# Notebook: a nanobody against a Burkholderiaceae thioesterase domain

The target is a thioesterase domain-containing protein from Burkholderiaceae; the sequence used may be one domain of it. Thioesterases are enzymes that cleave thioester bonds. The binder is a nanobody, numbered sequentially along the chain. Structures and outcomes alike are computed: a structure prediction model's view of the interface, not an assay, decided each result, and whether any design really binds is unknown.

Target sequence: MSEFIEFPVRSPFIDALGMRLVRAEDGVSEVVLTLEPQHLNAWGVAHGGLTMSMLDVALSMAARSAANQSGVVTVEMNTSFMQPGRGELRAHARVMHQSSTMAFCEGEIRDASGAFVAKAIGTFKHVRKLAVGRAIVEQQEQ

Starting binder sequence: DVQLQASGGGSVQAGGSLRLSCVASQNLDSFASVGWYRQVPGSQRERVALIAANRIYYAGSVEGRFTISRDNAKNSIYLQMNNLKPEDSAVYYCRALDIEAYWGQGTQVTVSS

Backbone model:
């Protein structure tokens, strides 16, 4: 069986970066990304922005997965970068606490050797629809 | 290794009650979530009830009738099932999740009309 599953929502950003979803259920998520040249910084290792994007997706998926798969938006995220990212990176995230409208999550990235690449904590808000100017929009689900 | 031991299943008439128990081999706070799933032959397991961090979630089909709870001192997770219906008949599995998923062995619930 394939290790990977479909993301519950379509995101051109996630698709462009090549992230793959392993798990998003019951307040836990796991996301995998194999680094390619376009993901690297000037030092030849994972760009900090790529690393933050992986964590944002992983924490968001964990927050989404505990509820009835409602969409989330990022309110804040704090990231610590510990070691250079190389090769295959794997993010694990979990929900730490929730209110009716908010989820507080933590997550980390490790490489294939188990090295601790980065960690984040973040706050996410559950939304069914998002106001964009005067319009209200919905996530593109899959 | 984490071990989960489920018990409390049985046969009851419609309208009856059962209480399922699940004992974990380690402290429940070590898991991101704990919950109950059920499965009828030929179908995928469906989530019935979940405790994720400090919040509880129920499947719509059981809301108001089932209550999940936990007792950290006993490393135990419970499912109180009231007003049971024939469509609740299934094998019920407890589950604990951190990075890995751990499943109990399942306990049969049979509700006759």
């Amino acid at each position: 069986m394939s290790e990977f599953i479909e993301f519950p929502v379509r995101s051109p950003f996630i698709d462009a970066l090549g992230m793959r979803l392993v798990r998003a259920e019951d307040g836990v998520s796991e996301v995998v990304l194999t680094l390619e040249p376009q993901h690297l910084n000037a030092w030849g290792v994972a760009h900090g922005g790529l690393t933050m994007s992986m964590l944002d997706v992983a924490l968001s998926m964990a927050a989404r997965s505990a509820a009835n798969q409602s969409g989330v938006v990022t309110v804040e995220m704090n990231t610590s970068f510990m070691q250079p990212g190389r090769g295959e990176l794997r993010a694990h995230a979990r929900v730490m606490h929730q209110s009716s409208t908010m989820a507080f999550c933590e997550g980390e990235i490790r490489d294939a050797s188990g090295a601790f690449v980065a960690k984040a904590i973040g706050t996410f808000k559950h939304v069914r629809k998002l106001a964009v100017g005067r319009a209200i929009v919905e996530q593109q689900e899959q | 290794d984490v071990q989960l031991q489920a018990s409390g299943g049985g046969s009851v008439q419609a309208g009856g009650s059962l209480r399922l128990s699940c004992v974990a081999s380690q402290n429940l706070d070590s898991f991101a979530s704990v919950g109950w799933y059920r499965q009828v032959p030929g179908s995928q397991r469906e989530r019935v009830a979940l405790i994720a961090a400090n919040r509880i979630y129920y499947a719509g089909s059981v809301e108001g009738r089932f209550t999940i709870s936990r007792d950290n001192a006993k490393n135990s997770i419970y499912l109180q099932m009231n007003n049971l219906k024939p469509e609740d008949s299934a094998v019920y599995y407890c589950r604990a999740l951190d990075i890995e998923a751990y499943w109990g062995q399942g306990t049969q619930v049979t509700v006759s009309s």

## The site

The site is built mostly from target strands, one running through R23, E25 and V28, another from H92 to Q98, with E108 on a further stretch. Loop residues D26, G27, S99 and S100 join them, and A66 comes from a helix. The surface is mixed: positive at R23 and R94, negative at E25, D26 and E108, greasy at V28, V95 and M96.

In the starting model, the binder's R47 and R95 formed salt bridges with target D26, and R95 also paired with target E25. CDR2 lay along target V95 to S99, and CDR3 sat near target R23, V28 and H92.

## The CDR2 turn and the CDR3 tip

Round 1 carried N54->G and Y57->F, both in CDR2. The pair appears strongly detrimental to predicted binding. N54 had rested on target H97, with its side chain hydrogen-bonded to the backbone of Q98. Y57 had covered target A66 and A67 and hydrogen-bonded to Q98. With both changes in place, the model could not settle on a pose it trusted. Glycine has no side chain to make N54's bond, and phenylalanine lacks tyrosine's hydroxyl, so lost polar contacts are a likely reason, though the two changes cannot be separated here.

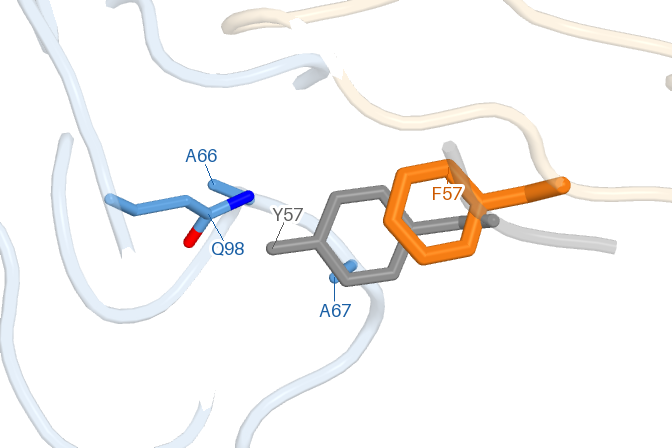
Y57->F near target A66, A67 and Q98, with the old side chain in gray, the new one in orange and the target's residues in blue. Each close-up shows one of several predicted models, with close polar atoms joined by dashes; the text follows the consensus of the predictions, so the two can differ.

Round 2 changed two CDR3 residues of the starting design, L97->N and I99->W. On the target: a probable improvement, and a large one. L97 had lain against target R23, E25 and V28; N97 hydrogen-bonded to R23 and D26 and kept touching V28. I99 had met only H92, whereas W99 spread over H92, A93 and R94, and its backbone bonded to R23. A polar side chain beside charged residues and a broad aromatic one beside a histidine both seem reasonable here, but the pair was scored together. This design became the current lead.

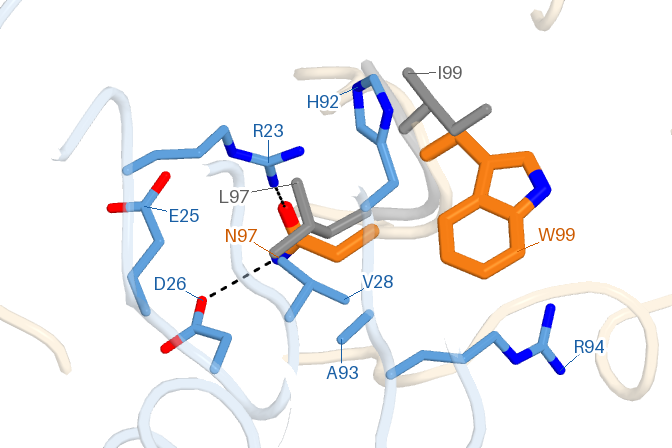
L97->N and I99->W beside target R23, E25, D26, V28, H92, A93 and R94.

## CDR1 and CDR2 around D26

Round 3 made one change in CDR2, L50->K. Predicted binding was evaluated for this change, which hurt it badly. L50 had rested against target D26. Lysine might have been expected to pair with that acid, yet the model gave no trustworthy pose, so there are no new contacts to read. One possible reason is that a charged side chain pays a price for leaving water in a spot that leucine had filled. The current lead stood.

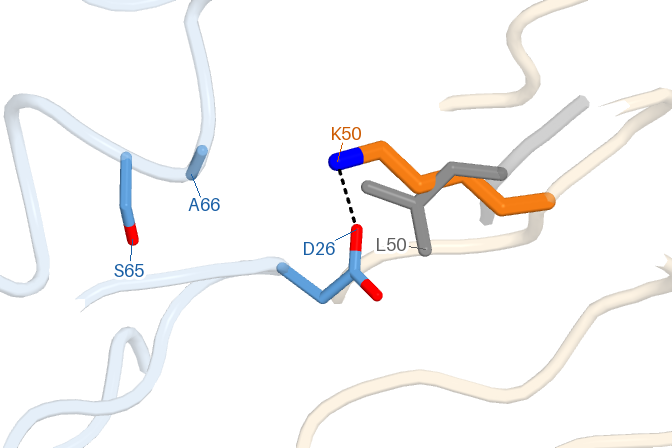
L50->K near target D26, S65 and A66.

Round 4 joined S33->Y in CDR1 to R55->Q in CDR2. The variant's predicted grip on the target is far looser than before. S33 is small, and its side chain had hydrogen-bonded to the backbone of target D26; R55 had lain along target Q98 and S99. Again no dependable pose emerged. Tyrosine is much bulkier than serine and may not have fitted against D26, but the swap at 55 could have contributed too.

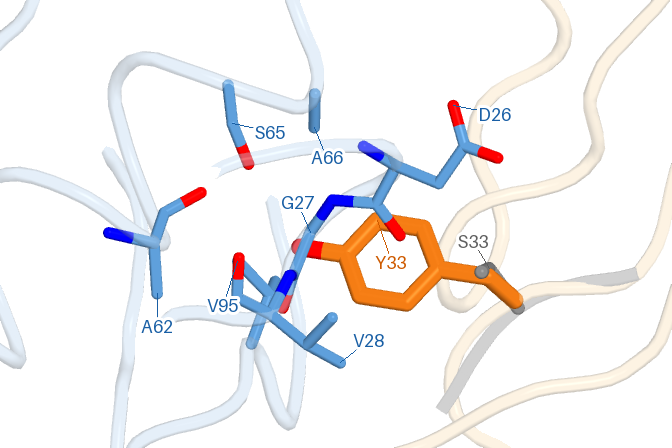
S33->Y laid onto the earlier design's pose, near target D26, G27, V28, A62, S65, A66 and V95.

Round 5 changed A52->I in CDR2. Computationally, the binder carrying it bound favorably compared with the current lead, a plain gain. A52 had offered only a backbone hydrogen bond to target Q98. I52 kept that bond and added side-chain contact with target D26 and A66. The larger greasy side chain probably filled space that alanine had left open. Some contacts were traded away: R47 lost a bond to the backbone of A66, and Y57 no longer covered A66 and A67. The I52 design was carried forward as the current lead.

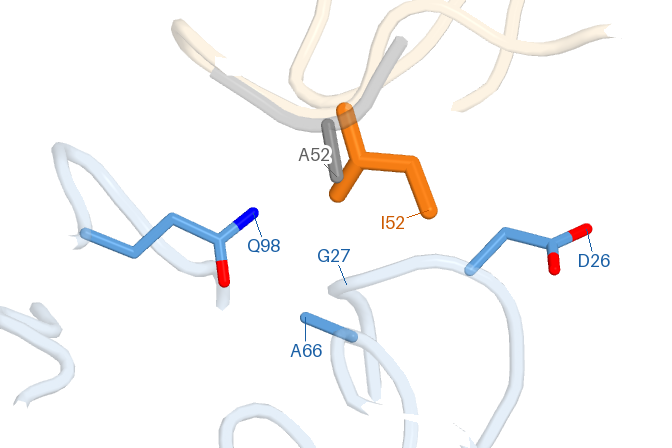
A52->I beside target D26, G27, A66 and Q98.

## CDR1 beside R94, and its CDR2 neighbors

Round 6 combined S30->L and F31->Y in CDR1 with R55->K in CDR2. Our model suggests that the set strongly hinders recognition of the target. S30 had made a backbone hydrogen bond to target R94, and L30 made no lasting contact. The other two changes looked busier than before: Y31 lay against R94 and M96, while K55 stayed on Q98 and bonded to the backbone of S99. The lost bond at 30 is one candidate for the drop, but the contacts as a whole do not account for its size.

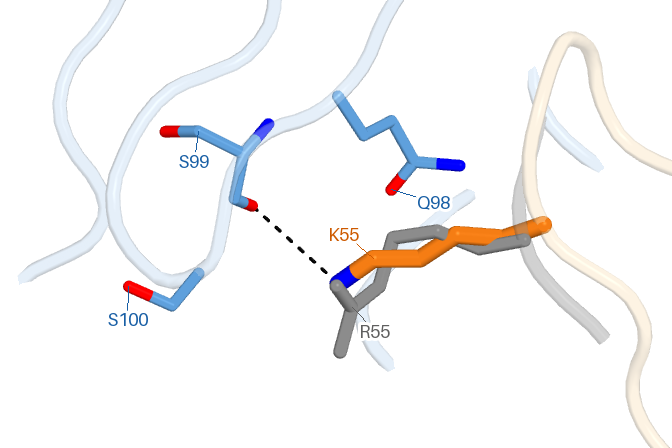
R55->K near target Q98, S99 and S100.

Round 7 paired A32->L in CDR1 with A53->S in CDR2. Together they appear strongly detrimental to predicted binding. A32 had rested on target R94 and A53 on target V95. L32 turned up against G27 instead, and S53 made only glancing contact with M96, H97 and Q98. Nearby, S30 lost its backbone bond to R94, and both S33 and I52 came away from D26. The bulk of leucine may have disturbed a close fit, though the serine cannot be cleared of blame.

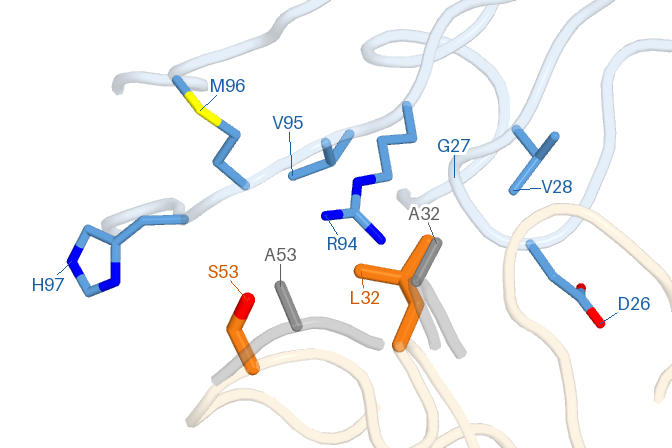
A32->L and A53->S near target D26, G27, V28, R94, V95, M96 and H97.

Round 8 tested F31->Y in CDR1 by itself. On the target: a probable wash, with the prediction about level with the current lead. F31 had only grazed target R94, and Y31 did the same. The added hydroxyl found no partner, which fits the flat result. It also makes F31->Y an unlikely sole cause of the fall in round 6. The lead was left unchanged.

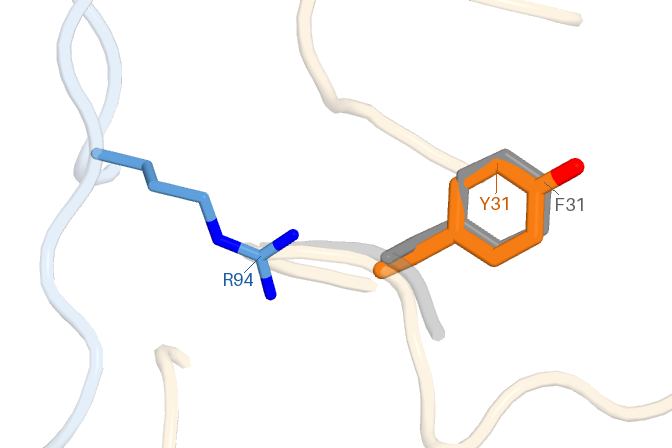
F31->Y beside target R94.

## CDR3 between R23 and H92, with the loops around it

Round 9 changed two neighbors in CDR3, D98->G and W99->T. Predicted binding was evaluated for the pair, which neither helped nor hurt it. D98 had formed a salt bridge with target R94, and glycine gave that up. W99 had covered target H92 and E108; T99 kept only H92. Both positions held their backbone hydrogen bonds to target R23, which do not depend on the side chain, and that may be why so much could be trimmed. The current lead remained.

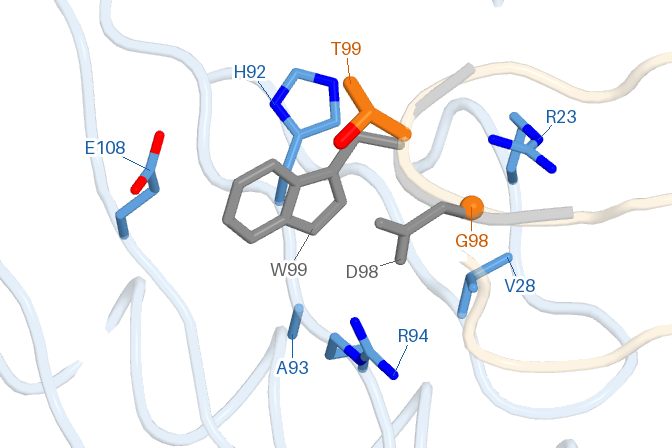
W99->T and D98->G near target R23, V28, H92, A93, R94 and E108.

Round 10 put one change in each loop: S30->E in CDR1, R55->Y in CDR2 and D98->M in CDR3. The variant's predicted grip on the target is far looser than before. E30 made no lasting contact, and the backbone bond from position 30 to target R94 was gone. Y55 kept Q98 but left S99. M98 kept its backbone bond to R23 but could not replace the salt bridge to R94. Since round 9 did without that salt bridge at no cost, its loss is unlikely to be the whole story; the three changes cannot be told apart.

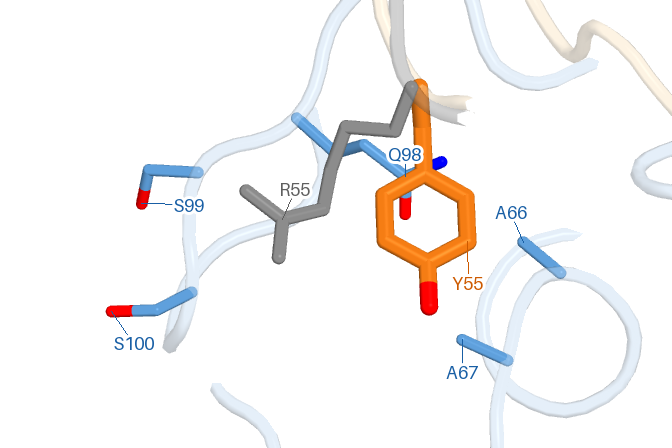
R55->Y near target A66, A67, Q98, S99 and S100.

Round 11 combined A32->V in CDR1, L50->P in CDR2 and N97->P in CDR3. Computationally, this binder bound very unfavorably compared with the current lead. V32 still touched target R94 and added M96, but P50 only brushed D26. P97 lost the hydrogen bond N97 had made to R23, since proline's side chain has no polar group to make one. S33 also dropped its bond to the backbone of D26. R47 gained bonds to the backbone of S65 and A66, evidently not enough to compensate. No single change can be held responsible.

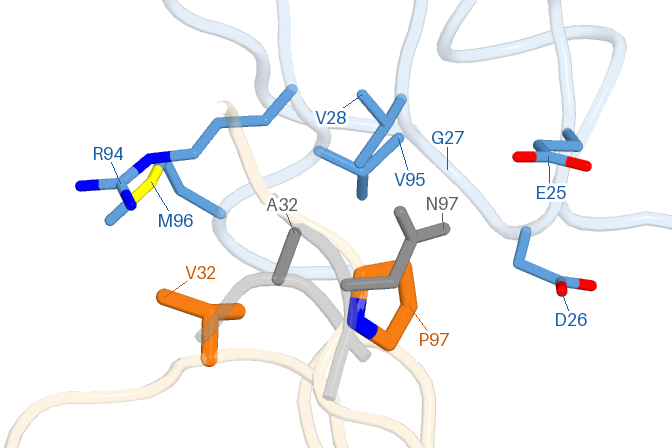
A32->V and N97->P near target E25, D26, G27, V28, R94, V95 and M96.

Round 12 returned one CDR3 position to its starting residue, W99->I. Our model suggests that this hinders recognition of the target, by a plain margin. I99 kept the backbone bond to target R23 and the contact with H92, but lost W99's reach to E108. The smaller side chain covers less of the target, a likely part of the reason. It cannot be all of it, because the still smaller T99, alongside G98, had held level in round 9.

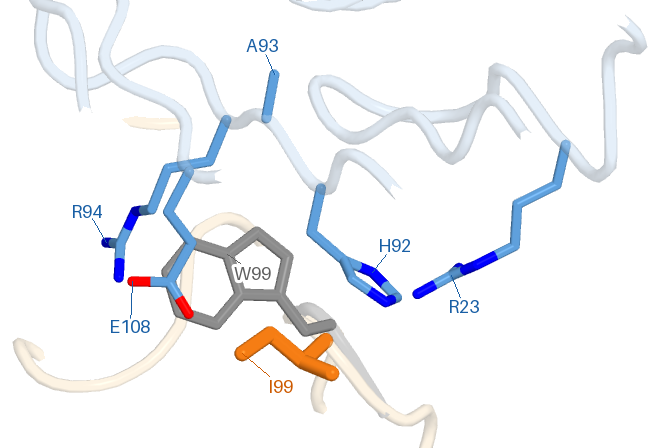
W99->I beside target R23, H92, A93, R94 and E108.

Round 13 changed N97->Q in CDR3. It appears strongly detrimental to predicted binding. The two side chains end in the same amide group, and glutamine is just one carbon longer. Yet N97 had hydrogen-bonded to target R23, while Q97 only lay against V28. D98 lost its backbone bond to R23 as well. Y57 gained bonds to Q98 and the backbone of A66, without rescuing the prediction. The extra length probably put the amide out of place.

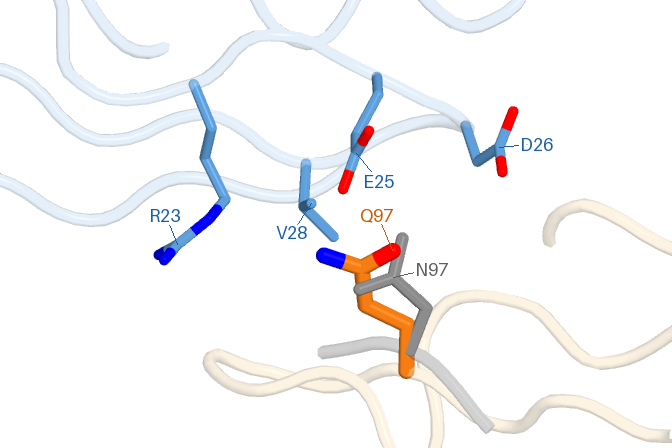
N97->Q near target R23, E25, D26 and V28.

## The CDR2 edge along H97 to S100

Round 14 tested R55->F in CDR2. On the target: a probable impairment, plain rather than large. F55 kept R55's contacts with target Q98 and S99 and even added S100. Away from the change, A53 came off V95 and D98 came off R94. More contact did not mean a better prediction here, perhaps because a greasy ring is a poor match for a polar glutamine and serines.

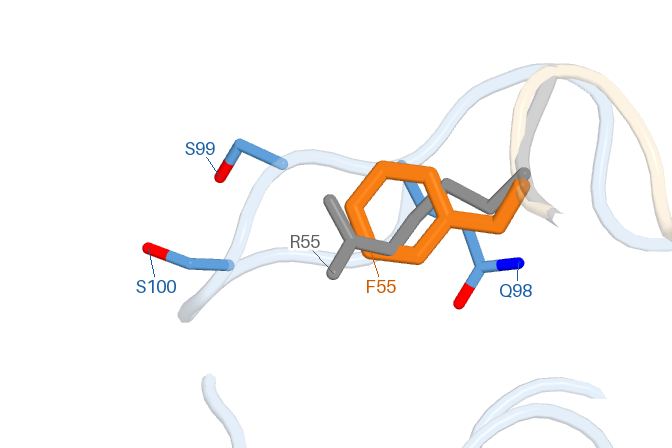
R55->F beside target Q98, S99 and S100.

Round 15 changed N54->T, also in CDR2. Predicted binding was evaluated for this change, which hurt it badly. N54 had rested on target H97 and Q98, with its side chain bonded to the backbone of Q98. T54 only skimmed both residues and made no such bond. Threonine is polar but shorter and has no amide, so it probably could not stand in. New bonds from Y57 to Q98 and the backbone of A66 did not make up the loss.

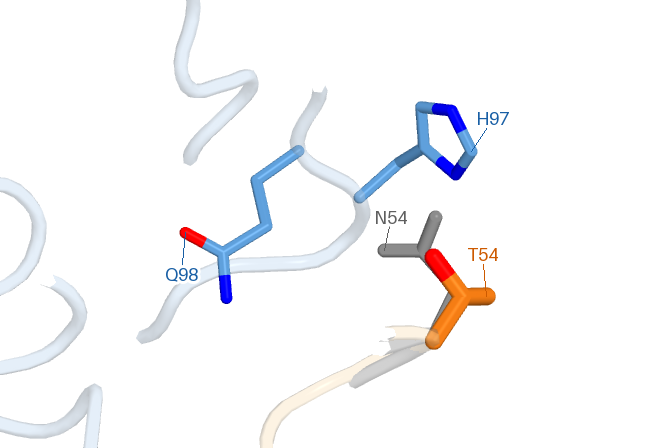
N54->T beside target H97 and Q98.

Round 16 tried N54->H at the same place. The variant's predicted grip on the target is looser than before, though the drop was smaller than with threonine. H54 made no lasting contact, so the bond to the backbone of Q98 was lost again. A53 moved onto H97, while D98 gave up its salt bridge with R94. Histidine's ring is larger than asparagine's amide and may simply not have fitted.

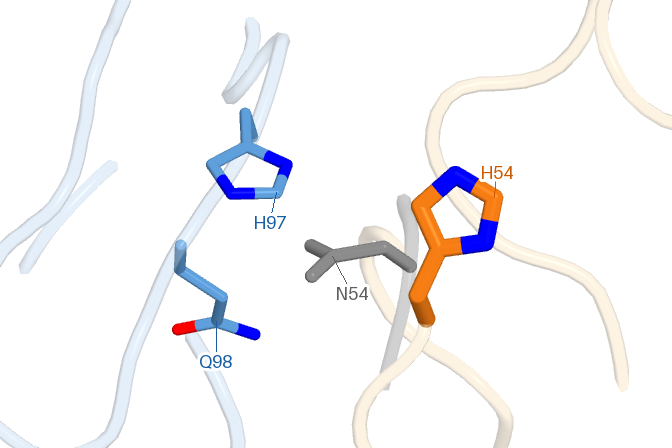
N54->H beside target H97 and Q98.

## Across the three loops

Round 17 brought together A32->S in CDR1 with L50->I and N54->I in CDR2. Computationally, the binder carrying them bound very unfavorably compared with the current lead. No reliable pose came out, so the new contacts are unknown. Isoleucine cannot make the side-chain hydrogen bond that N54 gave the backbone of target Q98, and both other changes at 54 tested alone had also lost ground. That makes N54->I a strong suspect, but the other two remain untested alone.

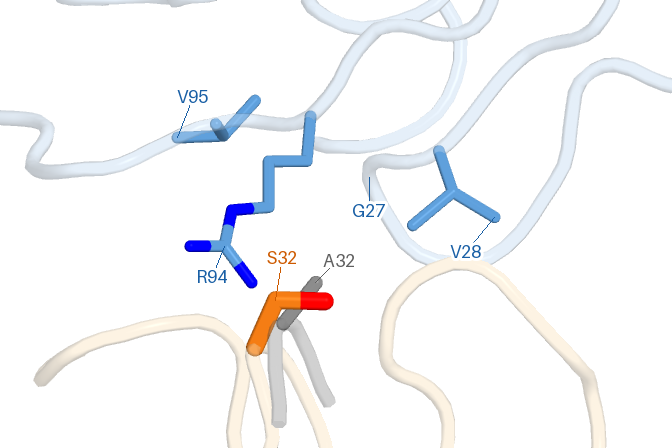
A32->S near target G27, V28, R94 and V95.

Round 18 changed L28->M in CDR1, R55->K in CDR2 and E100->P in CDR3. Our model suggests that the set enhances recognition of the target, a plain gain. Neither L28 nor M28 made lasting contact. E100 had only grazed target R23, and P100 touched nothing. K55 stayed on Q98 and bonded through its side chain to the backbone of S99, the clearest new contact. Still, K55 had been part of the failed set in round 6, so it does not guarantee a gain, and the contacts do not show how the three shared this one. This design became the current lead.

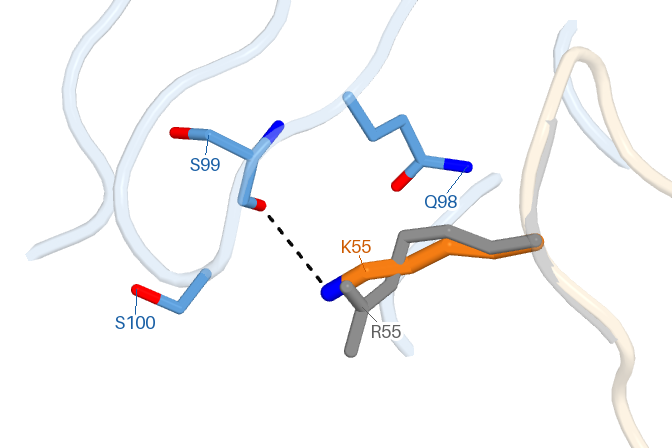
R55->K beside target Q98, S99 and S100.

## The finished interface

The design from round 18 was the best overall, predicted to be far better than the start. It carries L28->M, A52->I, R55->K, L97->N, I99->W and E100->P.

Final binder sequence: DVQLQASGGGSVQAGGSLRLSCVASQNMDSFASVGWYRQVPGSQRERVALIIANKIYYAGSVEGRFTISRDNAKNSIYLQMNNLKPEDSAVYYCRANDWPAYWGQGTQVTVSS

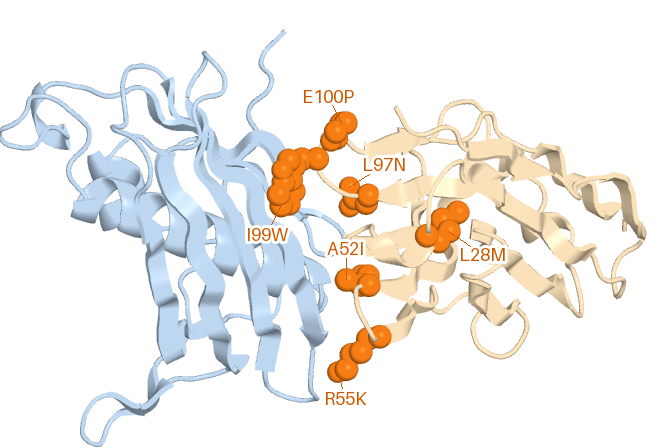
The whole final complex, with the target in pale blue, the binder in pale orange and the side chains that differ from the start as orange spheres.

## What this target wants from a binder

The predictions favor a binder that answers target D26 from several sides. R47 and R95 supply positive charge, Y37 a hydrogen bond, and S33 a small side chain that bonds to D26's backbone. R47, Y37 and R95 were never changed, so their value is inferred from contacts alone. Around them, the predictions favor greasy side chains at 50 and 52: leucine at 50, where lysine alone did badly, and isoleucine at 52, which beat alanine.

Along target H97 to S99, asparagine at 54 looks most demanding. Every replacement did worse, including threonine and histidine alone, so the predictions favor keeping its side-chain bond to the backbone of Q98. At 55 they favor a long, positively charged side chain; phenylalanine alone lost ground, and tyrosine and glutamine fell within sets.

In CDR3, the predictions favor asparagine at 97, near R23, and advise against even the close relative glutamine. Tryptophan at 99 outdid isoleucine, but the level result with G98 and T99 shows that neither it nor D98 is strictly required.

Near target R94, the advice is softer. Position 31 accepts phenylalanine or tyrosine. Changes at 30 and 32 appeared only in sets that fell badly, so keeping serine and alanine there is the cautious reading, not a demonstrated need.